# Substitutions in a minibinder against a bacterial VOC domain-containing protein

The target is a bacterial VOC domain-containing protein.

Target sequence: MHTYPRAFSHIGLSVPNLDEAVQFYTHVFGWYVIMEPSEVKNDDTPIGQMCRDVFGSEWEEFRIAHLATGDRIGIELFEFPENEQPENNFEYWKTGIFHFCIQDPDIEGIVEKIKQHGGKQRMPIREYYPGEKPFKMVYVEDPFGNIFEIYTHSYELTYSEGAY

Starting binder sequence: MEPEYTKEELKEMMLSVQDQIIAKVAEMKESGEEPSKKDQKELSDLYMESADLFYELYVDYLNQ

A model of the two together, with the target as the first chain:
């Protein structure tokens, strides 16, 4: 099937505490705030109607913030009152998104900063191509249980050198 | 249309952009200040340059 490639625009994340999440992603990942936290109500405004089309009629209100990554990808953070902070058991075999990857050449520094801000390191930092290339990676968790990879080098460079 | 660069040249250019990203990140960290709008734009442009070089590599040599 021939078609044109679409851009990746943004992701949405539900978080247990919006202010803490905005603080973490801006302070630790250096992401930019596009729109500060604000409240959305299930009311008769155009936004209220749009969100009823998305979430149904059973919600009353939620909070949202809009961030952007260093490479211009949107990150929408949602705080719903119904969020109970479920335990993240890292069930990678289930359909759905199970990790995100960010790029930071200072992989040791960002891992330490994540740990200092309530996150976790899930494995030792590794060379992706041991002894061959200086490309390093690691899996971590943010304070909310989201699984992140960190690459020192770009995705395209990592795979253009050894995977093809 | 003939590729402007060889596969090797593109890979070297991609590595060079990564070196520039490393240097820019180190510079911004050493300043200790909040990133200026200029610094933010320069870093963002380097990320995009890396993607542009990969697009050339993909189109000319990897895409069947």
């Amino acid at each position: 099937m021939h078609t044109y490639p679409r851009a990746f625009s943004h992701i949405g994340l539900s978080v247990p505490n919006l202010d803490e999440a905005v603080q973490f992603y801006t302070h630790v990942f250096g992401w930019y705030v596009i729109m500060e936290p604000s409240e959305v109500k299930n009311d008769d405004t155009p936004i209220g109607q749009m969100c009823r089309d998305v979430f149904g009629s059973e919600w009353e209100e939620f909070r949202i913030a809009h961030l952007a990554t260093g490479d211009r990808i949107g990150i929408e953070l949602f705080e719903f009152p119904e969020n109970e902070q479920p335990e993240n058991n890292f069930e990678y075999w289930k359909t759905g998104i199970f990790h995100f990857c960010i790029q930071d050449p200072d992989i040791e520094g960002i891992v330490e900063k994540i740990k200092q801000h309530g996150g976790k390191q899930r494995m030792p930092i590794r060379e992706y191509y041991p002894g061959e290339k200086p490309f390093k990676m690691v899996y971590v968790e943010d304070p909310f249980g989201n699984i992140f990879e960190i690459y020192t080098h770009s995705y395209e460079l990592t795979y253009s050198e050894g995977a093809y | 249309m003939e590729p402007e660069y060889t596969k090797e040249e593109l890979k070297e250019m991609m590595l060079s952009v990564q070196d520039q990203i490393i240097a820019k990140v180190a510079e911004m960290k050493e300043s200790g200040e909040e990133p200026s709008k200029k610094d933010q734009k320069e870093l963002s442009d380097l990320y995009m340059e890396s993607a542009d070089l990969f697009y050339e590599l993909y189109v000319d040599y990897l895409n069947q």

All structures and binding effects described here come from computation, and none has been measured.

Step 1. Changing glutamine 40 to alanine and phenylalanine 54 to histidine, both in the binder's second helix, is computed to be about neutral. Ala40 still rests against target Tyr32, and His54 against target Glu156, though binder Lys11 loses its hydrogen bond to the backbone of target Ser160. The starting design remains the parent, the best design so far, on which the next step builds.

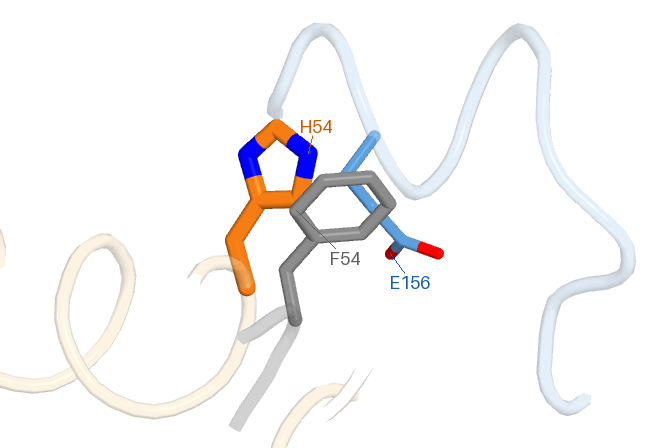
Phenylalanine 54 to histidine beside target Glu156, with the old side chain in gray, the new one in orange and the target in blue. Dashes in these pictures mark polar contacts in a single prediction; the text follows the consensus of the predictions, so the two can differ.

Step 2. Isoleucine 22 to alanine in the first helix, with glutamine 40 to lysine, serine 44 to glutamate and phenylalanine 54 to lysine in the second, is computed to be favorable. Ala22 and Lys40 keep their respective contacts with target Pro105 and Tyr32. Ser44 had hydrogen-bonded to target Arg72 and the Gly70 backbone, whereas the longer Glu44 lies along Gly70 and Tyr32 and hydrogen-bonds to the tyrosine. Lys54 adds a salt bridge to target Glu156, which phenylalanine could only lean on.

Elsewhere, binder Ile21, Met48 and Tyr58 gain packing, while Asp45 loses its salt bridge to target Arg72 and Ser50 its hydrogen bond to target Glu156. No single substitution can take the credit, and all four are carried forward.

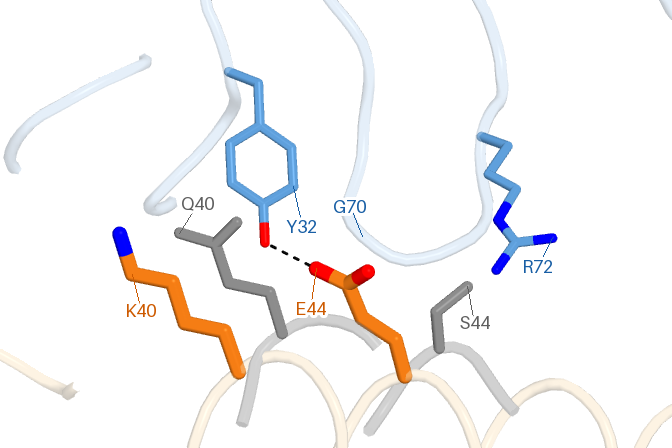
Serine 44 to glutamate and glutamine 40 to lysine, with target Tyr32, Gly70 and Arg72.

Step 3. Methionine 48 to phenylalanine, in the second helix, is computed to be favorable. Both side chains lie against target Asp71 and Arg72, so the partners are unchanged. A flat, rigid ring probably covers this surface better than a flexible thioether chain. Phe48 joins the parent.

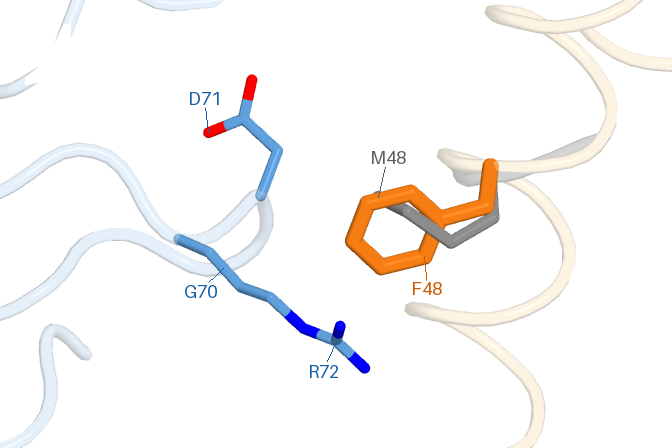
Methionine 48 to phenylalanine, with target Gly70, Asp71 and Arg72.

Step 4. With glutamate 44 to methionine, the computed effect is unfavorable. Met44 settles against target Arg72, giving up the hydrogen bond to target Tyr32 and the packing on Tyr32 and Gly70. A side chain of similar length seems insufficient without the carboxylate, and the parent keeps Glu44.

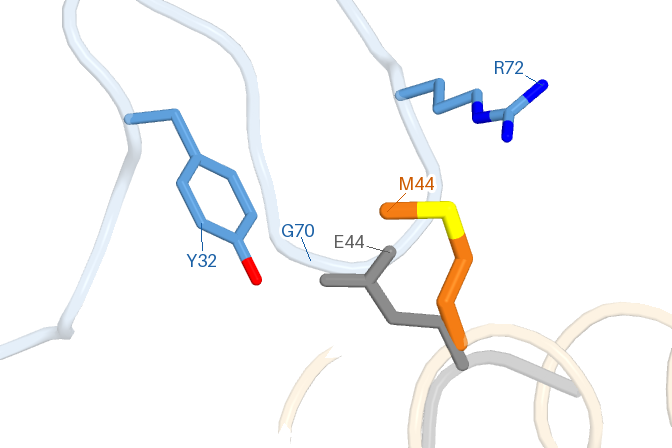
Glutamate 44 to methionine, with target Tyr32, Gly70 and Arg72.

Step 5. Glutamine 18 to isoleucine, in the first helix, is computed to be unfavorable. The parent's amide hydrogen-bonds to target Gln103 and the Ser154 backbone, while isoleucine keeps only the packing against His153. Those polar partners are presumably left unsatisfied, and a new salt bridge from binder Glu44 to target Arg72 does not compensate. Gln18 stays.

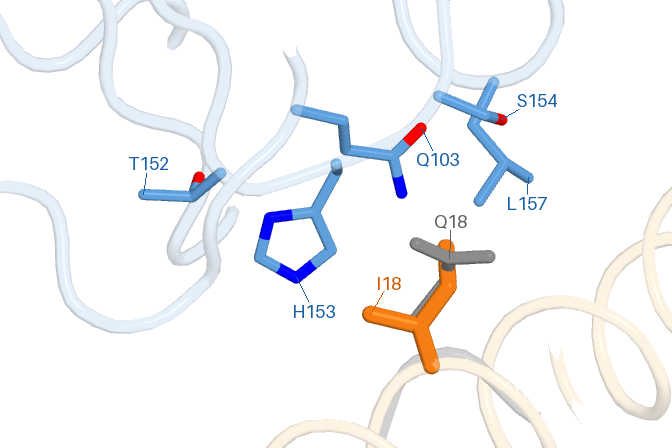
Glutamine 18 to isoleucine, with target Gln103, His153, Ser154 and Leu157.

Step 6. Leucine 15 to phenylalanine, glutamine 18 to tyrosine, isoleucine 21 to leucine and phenylalanine 48 to leucine are together computed to be strongly unfavorable. In the first helix, Phe15 presses on target Pro134, Phe135, His153 and Leu157, most of which leucine only grazed, and Leu21 stays on target Pro105. Tyr18 lies against target Pro105 and His153 but forfeits the glutamine's hydrogen bonds, while Leu48 scarcely reaches target Arg72. The losses at 18 and 48 plausibly outweigh the added packing, though their shares cannot be separated. The parent stands.

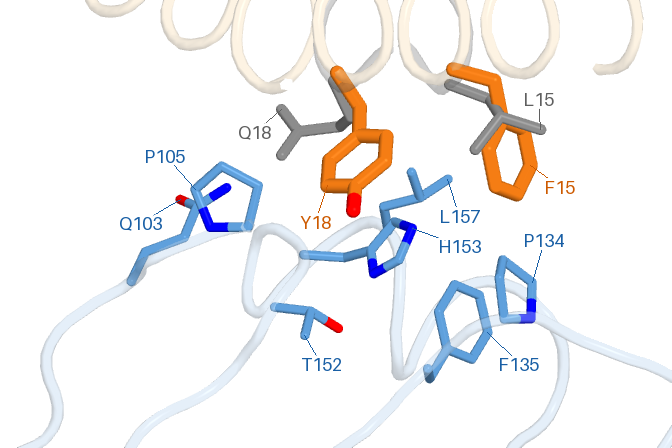
Glutamine 18 to tyrosine and leucine 15 to phenylalanine, with target Gln103, Pro105, Pro134, Phe135, His153 and Leu157.

Step 7. Pairing methionine 14 to leucine, in the first helix, with glutamate 44 to isoleucine is computed to be unfavorable. The shorter Leu14 touches target Leu157 but no longer Glu156, and Ile44 meets target Tyr32 without a hydrogen bond. Binder Gln18 and Lys40 also lose packing. Either substitution could be responsible, and neither is kept.

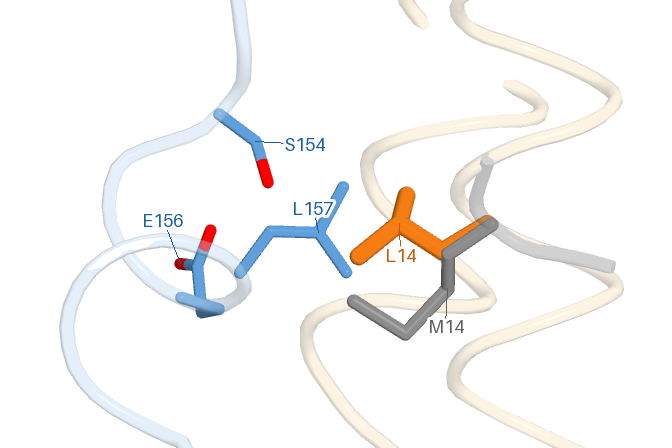
Methionine 14 to leucine, with target Ser154, Glu156 and Leu157.

Step 8. Trimming leucine 57 to alanine, late in the second helix, is computed to be unfavorable. The leucine only brushes target Glu156, and alanine makes no lasting contact. Binder Leu15 gains packing on target Phe135, but binder Lys11 lets go of target Ser160 and binder Tyr58 of target Glu156. Leu57 may therefore help position other interface residues, and it is retained.

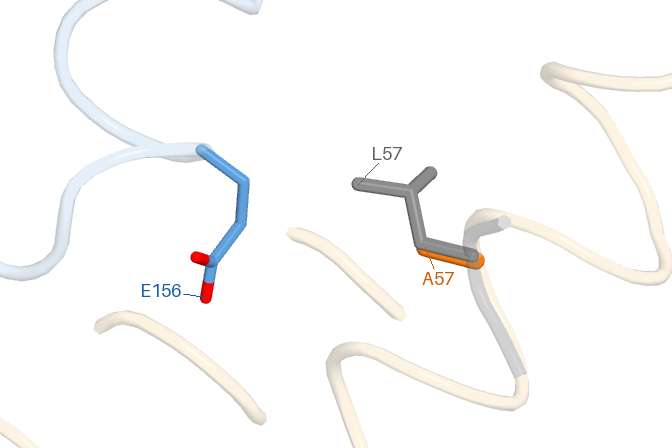
Leucine 57 to alanine, near target Glu156.

Step 9. The computed result for glutamate 44 to glutamine is unfavorable. The amide has nearly the shape of the carboxylate, yet it leaves target Tyr32 and Gly70 to hydrogen-bond with Arg72. This suggests that the charge matters as well as the shape, so Glu44 remains.

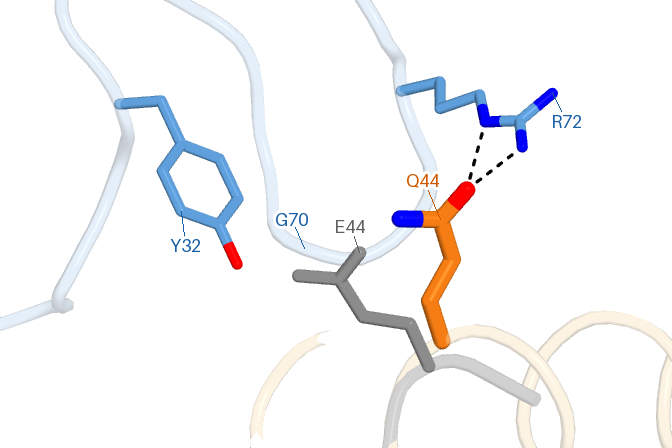
Glutamate 44 to glutamine, with target Tyr32, Gly70 and Arg72.

Step 10. Shortening glutamate 44 to aspartate is computed to be unfavorable. Asp44 forms a salt bridge with target Arg72 but apparently cannot reach Tyr32. Binder Phe48 also comes off target Asp71 and Arg72, and binder Lys11 loses a salt bridge to target Glu161. Charge without length seems inadequate, and the parent is unchanged.

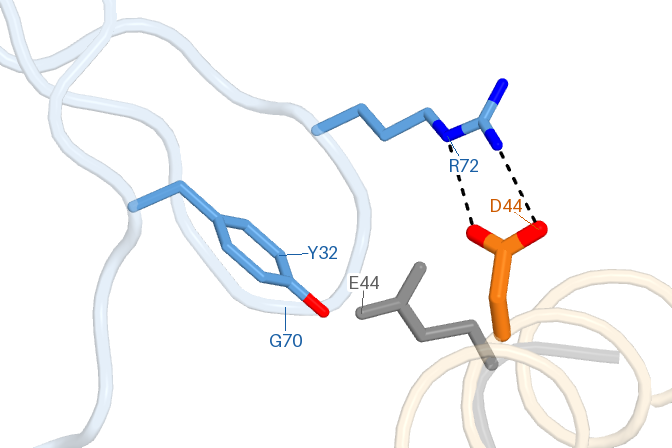
Glutamate 44 to aspartate, with target Tyr32, Gly70 and Arg72.

Step 11. Lysine 40 to glutamate with leucine 57 to phenylalanine is computed to be unfavorable. Glu40 still lies on target Tyr32, and Phe57 finds target Ser160. Binder Glu44, however, abandons target Tyr32 and Gly70 for a salt bridge with Arg72, perhaps repelled by the new acid one helical turn away. The two effects are not isolated, and both substitutions are dropped.

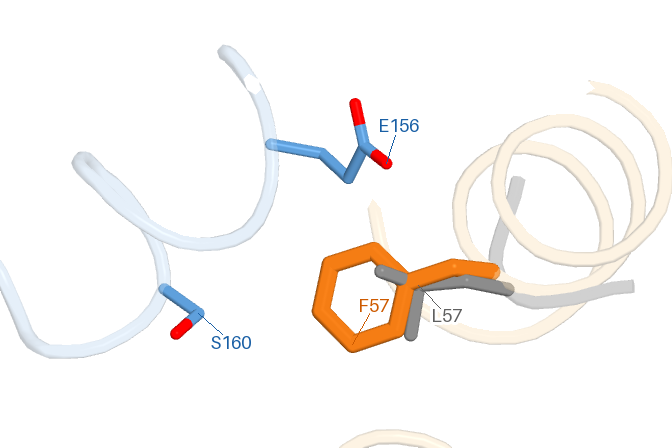
Leucine 57 to phenylalanine, with target Glu156 and Ser160.

Step 12. Combining leucine 15 to glutamine, isoleucine 21 to valine, lysine 29 to glutamate and glutamate 44 to aspartate is computed to be strongly unfavorable. No reliable bound arrangement emerges, so there are no new contacts to read. In the parent, Lys29 on the first helix forms a salt bridge with target Asp106, and glutamate there would set acid against acid. That may contribute, as may the shorter side chains at 21, beside target Pro105, and at 44. The parent stands.

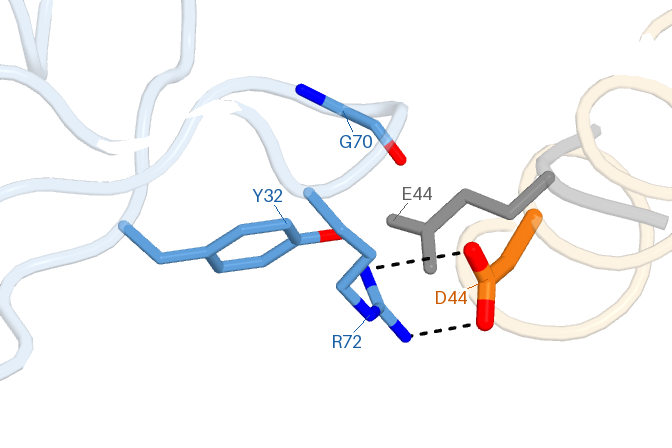
Glutamate 44 to aspartate, with target Tyr32, Gly70 and Arg72.

Step 13. Reverting alanine 22 to isoleucine and phenylalanine 48 to methionine is computed to be unfavorable. Ile22 still touches target Pro105, and Met48 target Asp71 and Arg72, so these contacts explain little. The result agrees with the preference for phenylalanine in step 3 but says nothing separate about position 22. Ala22 and Phe48 stay.

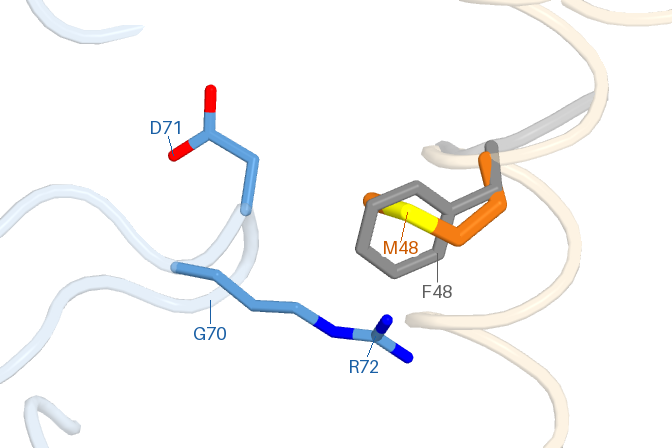
Phenylalanine 48 to methionine, with target Gly70, Asp71 and Arg72.

Step 14. On its own, glutamate 44 to isoleucine is computed to be unfavorable. Ile44 touches target Tyr32 but cannot hydrogen-bond to it, and binder Lys40 slips off the same ring. This substitution could thus account for the setback in step 7, leaving Leu14 unjudged. Glu44 is kept.

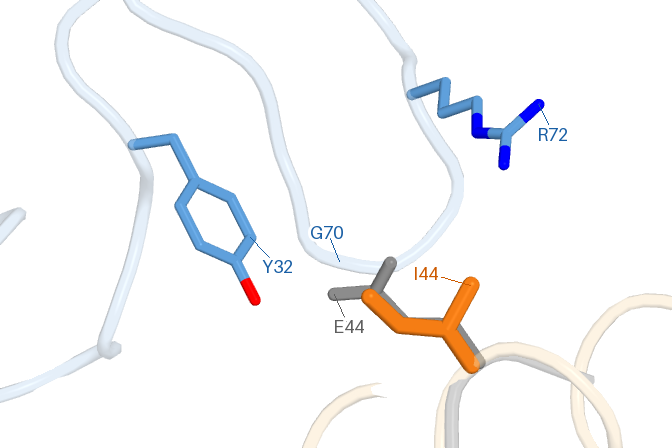
Glutamate 44 to isoleucine, with target Tyr32, Gly70 and Arg72.

Step 15. For phenylalanine 48 to tryptophan plus lysine 54 to histidine, the computed effect is unfavorable. The larger Trp48 keeps target Arg72 but loses Asp71, and the mostly uncharged His54 touches target Glu156 without a salt bridge. Either loss could matter, and the parent keeps both of its residues.

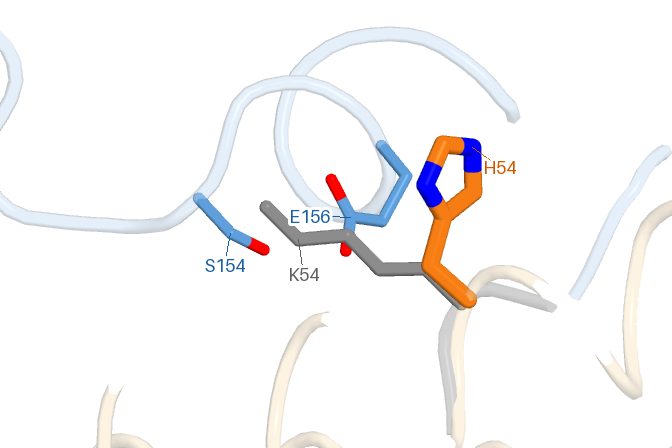
Lysine 54 to histidine, with target Ser154 and Glu156.

Step 16. Lysine 29 to leucine is computed to be strongly unfavorable. Leucine cannot make the salt bridge to target Asp106, and the binder no longer has a dependable placement on the target. Since removing the lysine is enough to do this, its charge pair is probably an anchor, and its loss may also explain step 12. Lys29 stays.

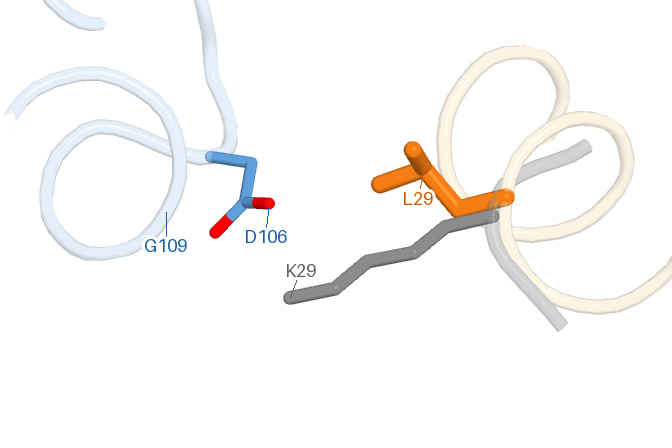
Lysine 29 to leucine, with target Asp106 and Gly109.

Step 17. Serine 50 to tyrosine with tyrosine 55 to histidine, both in the second helix, is computed to be strongly favorable. Ser50 hardly reached target Ser154, whereas Tyr50 rests on it and hydrogen-bonds to both Ser154 and Glu156. Position 55 makes no persistent target contact before or after. Binder Glu44 adds a salt bridge to target Arg72 while keeping Tyr32, binder Gln18 trades packing on target His153 for Leu157, and binder Lys11 leaves target Ser160. Tyr50 is the likelier source of the gain, although it is not tested alone. Both substitutions are carried forward.

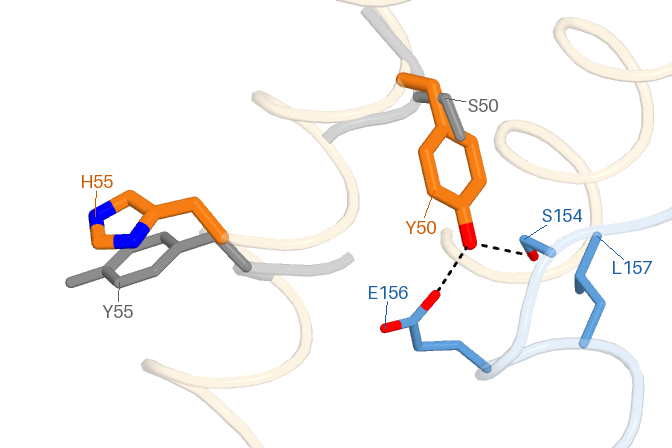
Serine 50 to tyrosine and tyrosine 55 to histidine, with target Ser154, Glu156 and Leu157.

The design from step 17 is the best overall, predicted to be far better than the start and to have a confidently modelled interface.

Final binder sequence: MEPEYTKEELKEMMLSVQDQIAAKVAEMKESGEEPSKKDKKELEDLYFEYADLKHELYVDYLNQ

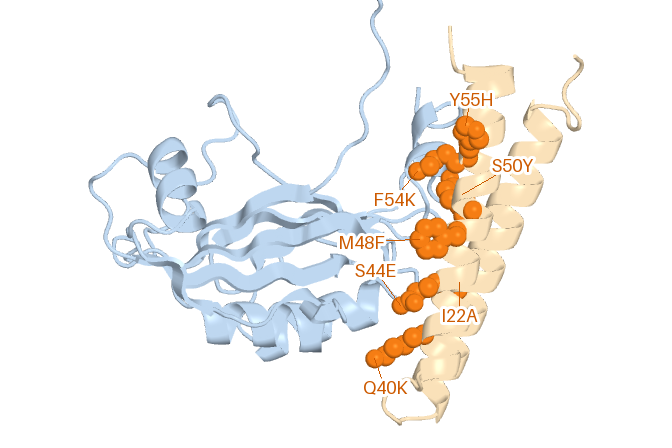
The whole final complex, with the target in pale blue, the binder in pale orange and side chains that differ from the start as orange spheres.

For this target, the predictions favor a binder that combines well-placed polar groups with close packing. On the first helix, they favor Lys29 opposite target Asp106 and the amide of Gln18 at target Gln103 and the Ser154 backbone. Around these, the modelled interface has binder Ile21, Ala22 and Val25 covering target Pro105, binder Met14 and Leu15 on target Leu157, and binder Lys11 paired with target Glu161.

On the second helix, the predictions favor glutamate at 44, long enough to hydrogen-bond to target Tyr32, and phenylalanine at 48 over target Asp71 and Arg72. Tyrosine at 50, reaching target Ser154 and Glu156, is probably important as well. Leu57 is preferred to alanine despite its slight contact, while the evidence for Lys40, Lys54 and His55 comes only from combined substitutions.

The predictions argue against removing the positive charge at 29, putting a hydrophobic residue at 18, or making 44 shorter or uncharged. Extra packing, or a salt bridge to target Arg72, is not expected to repay the loss of the polar contacts at those positions.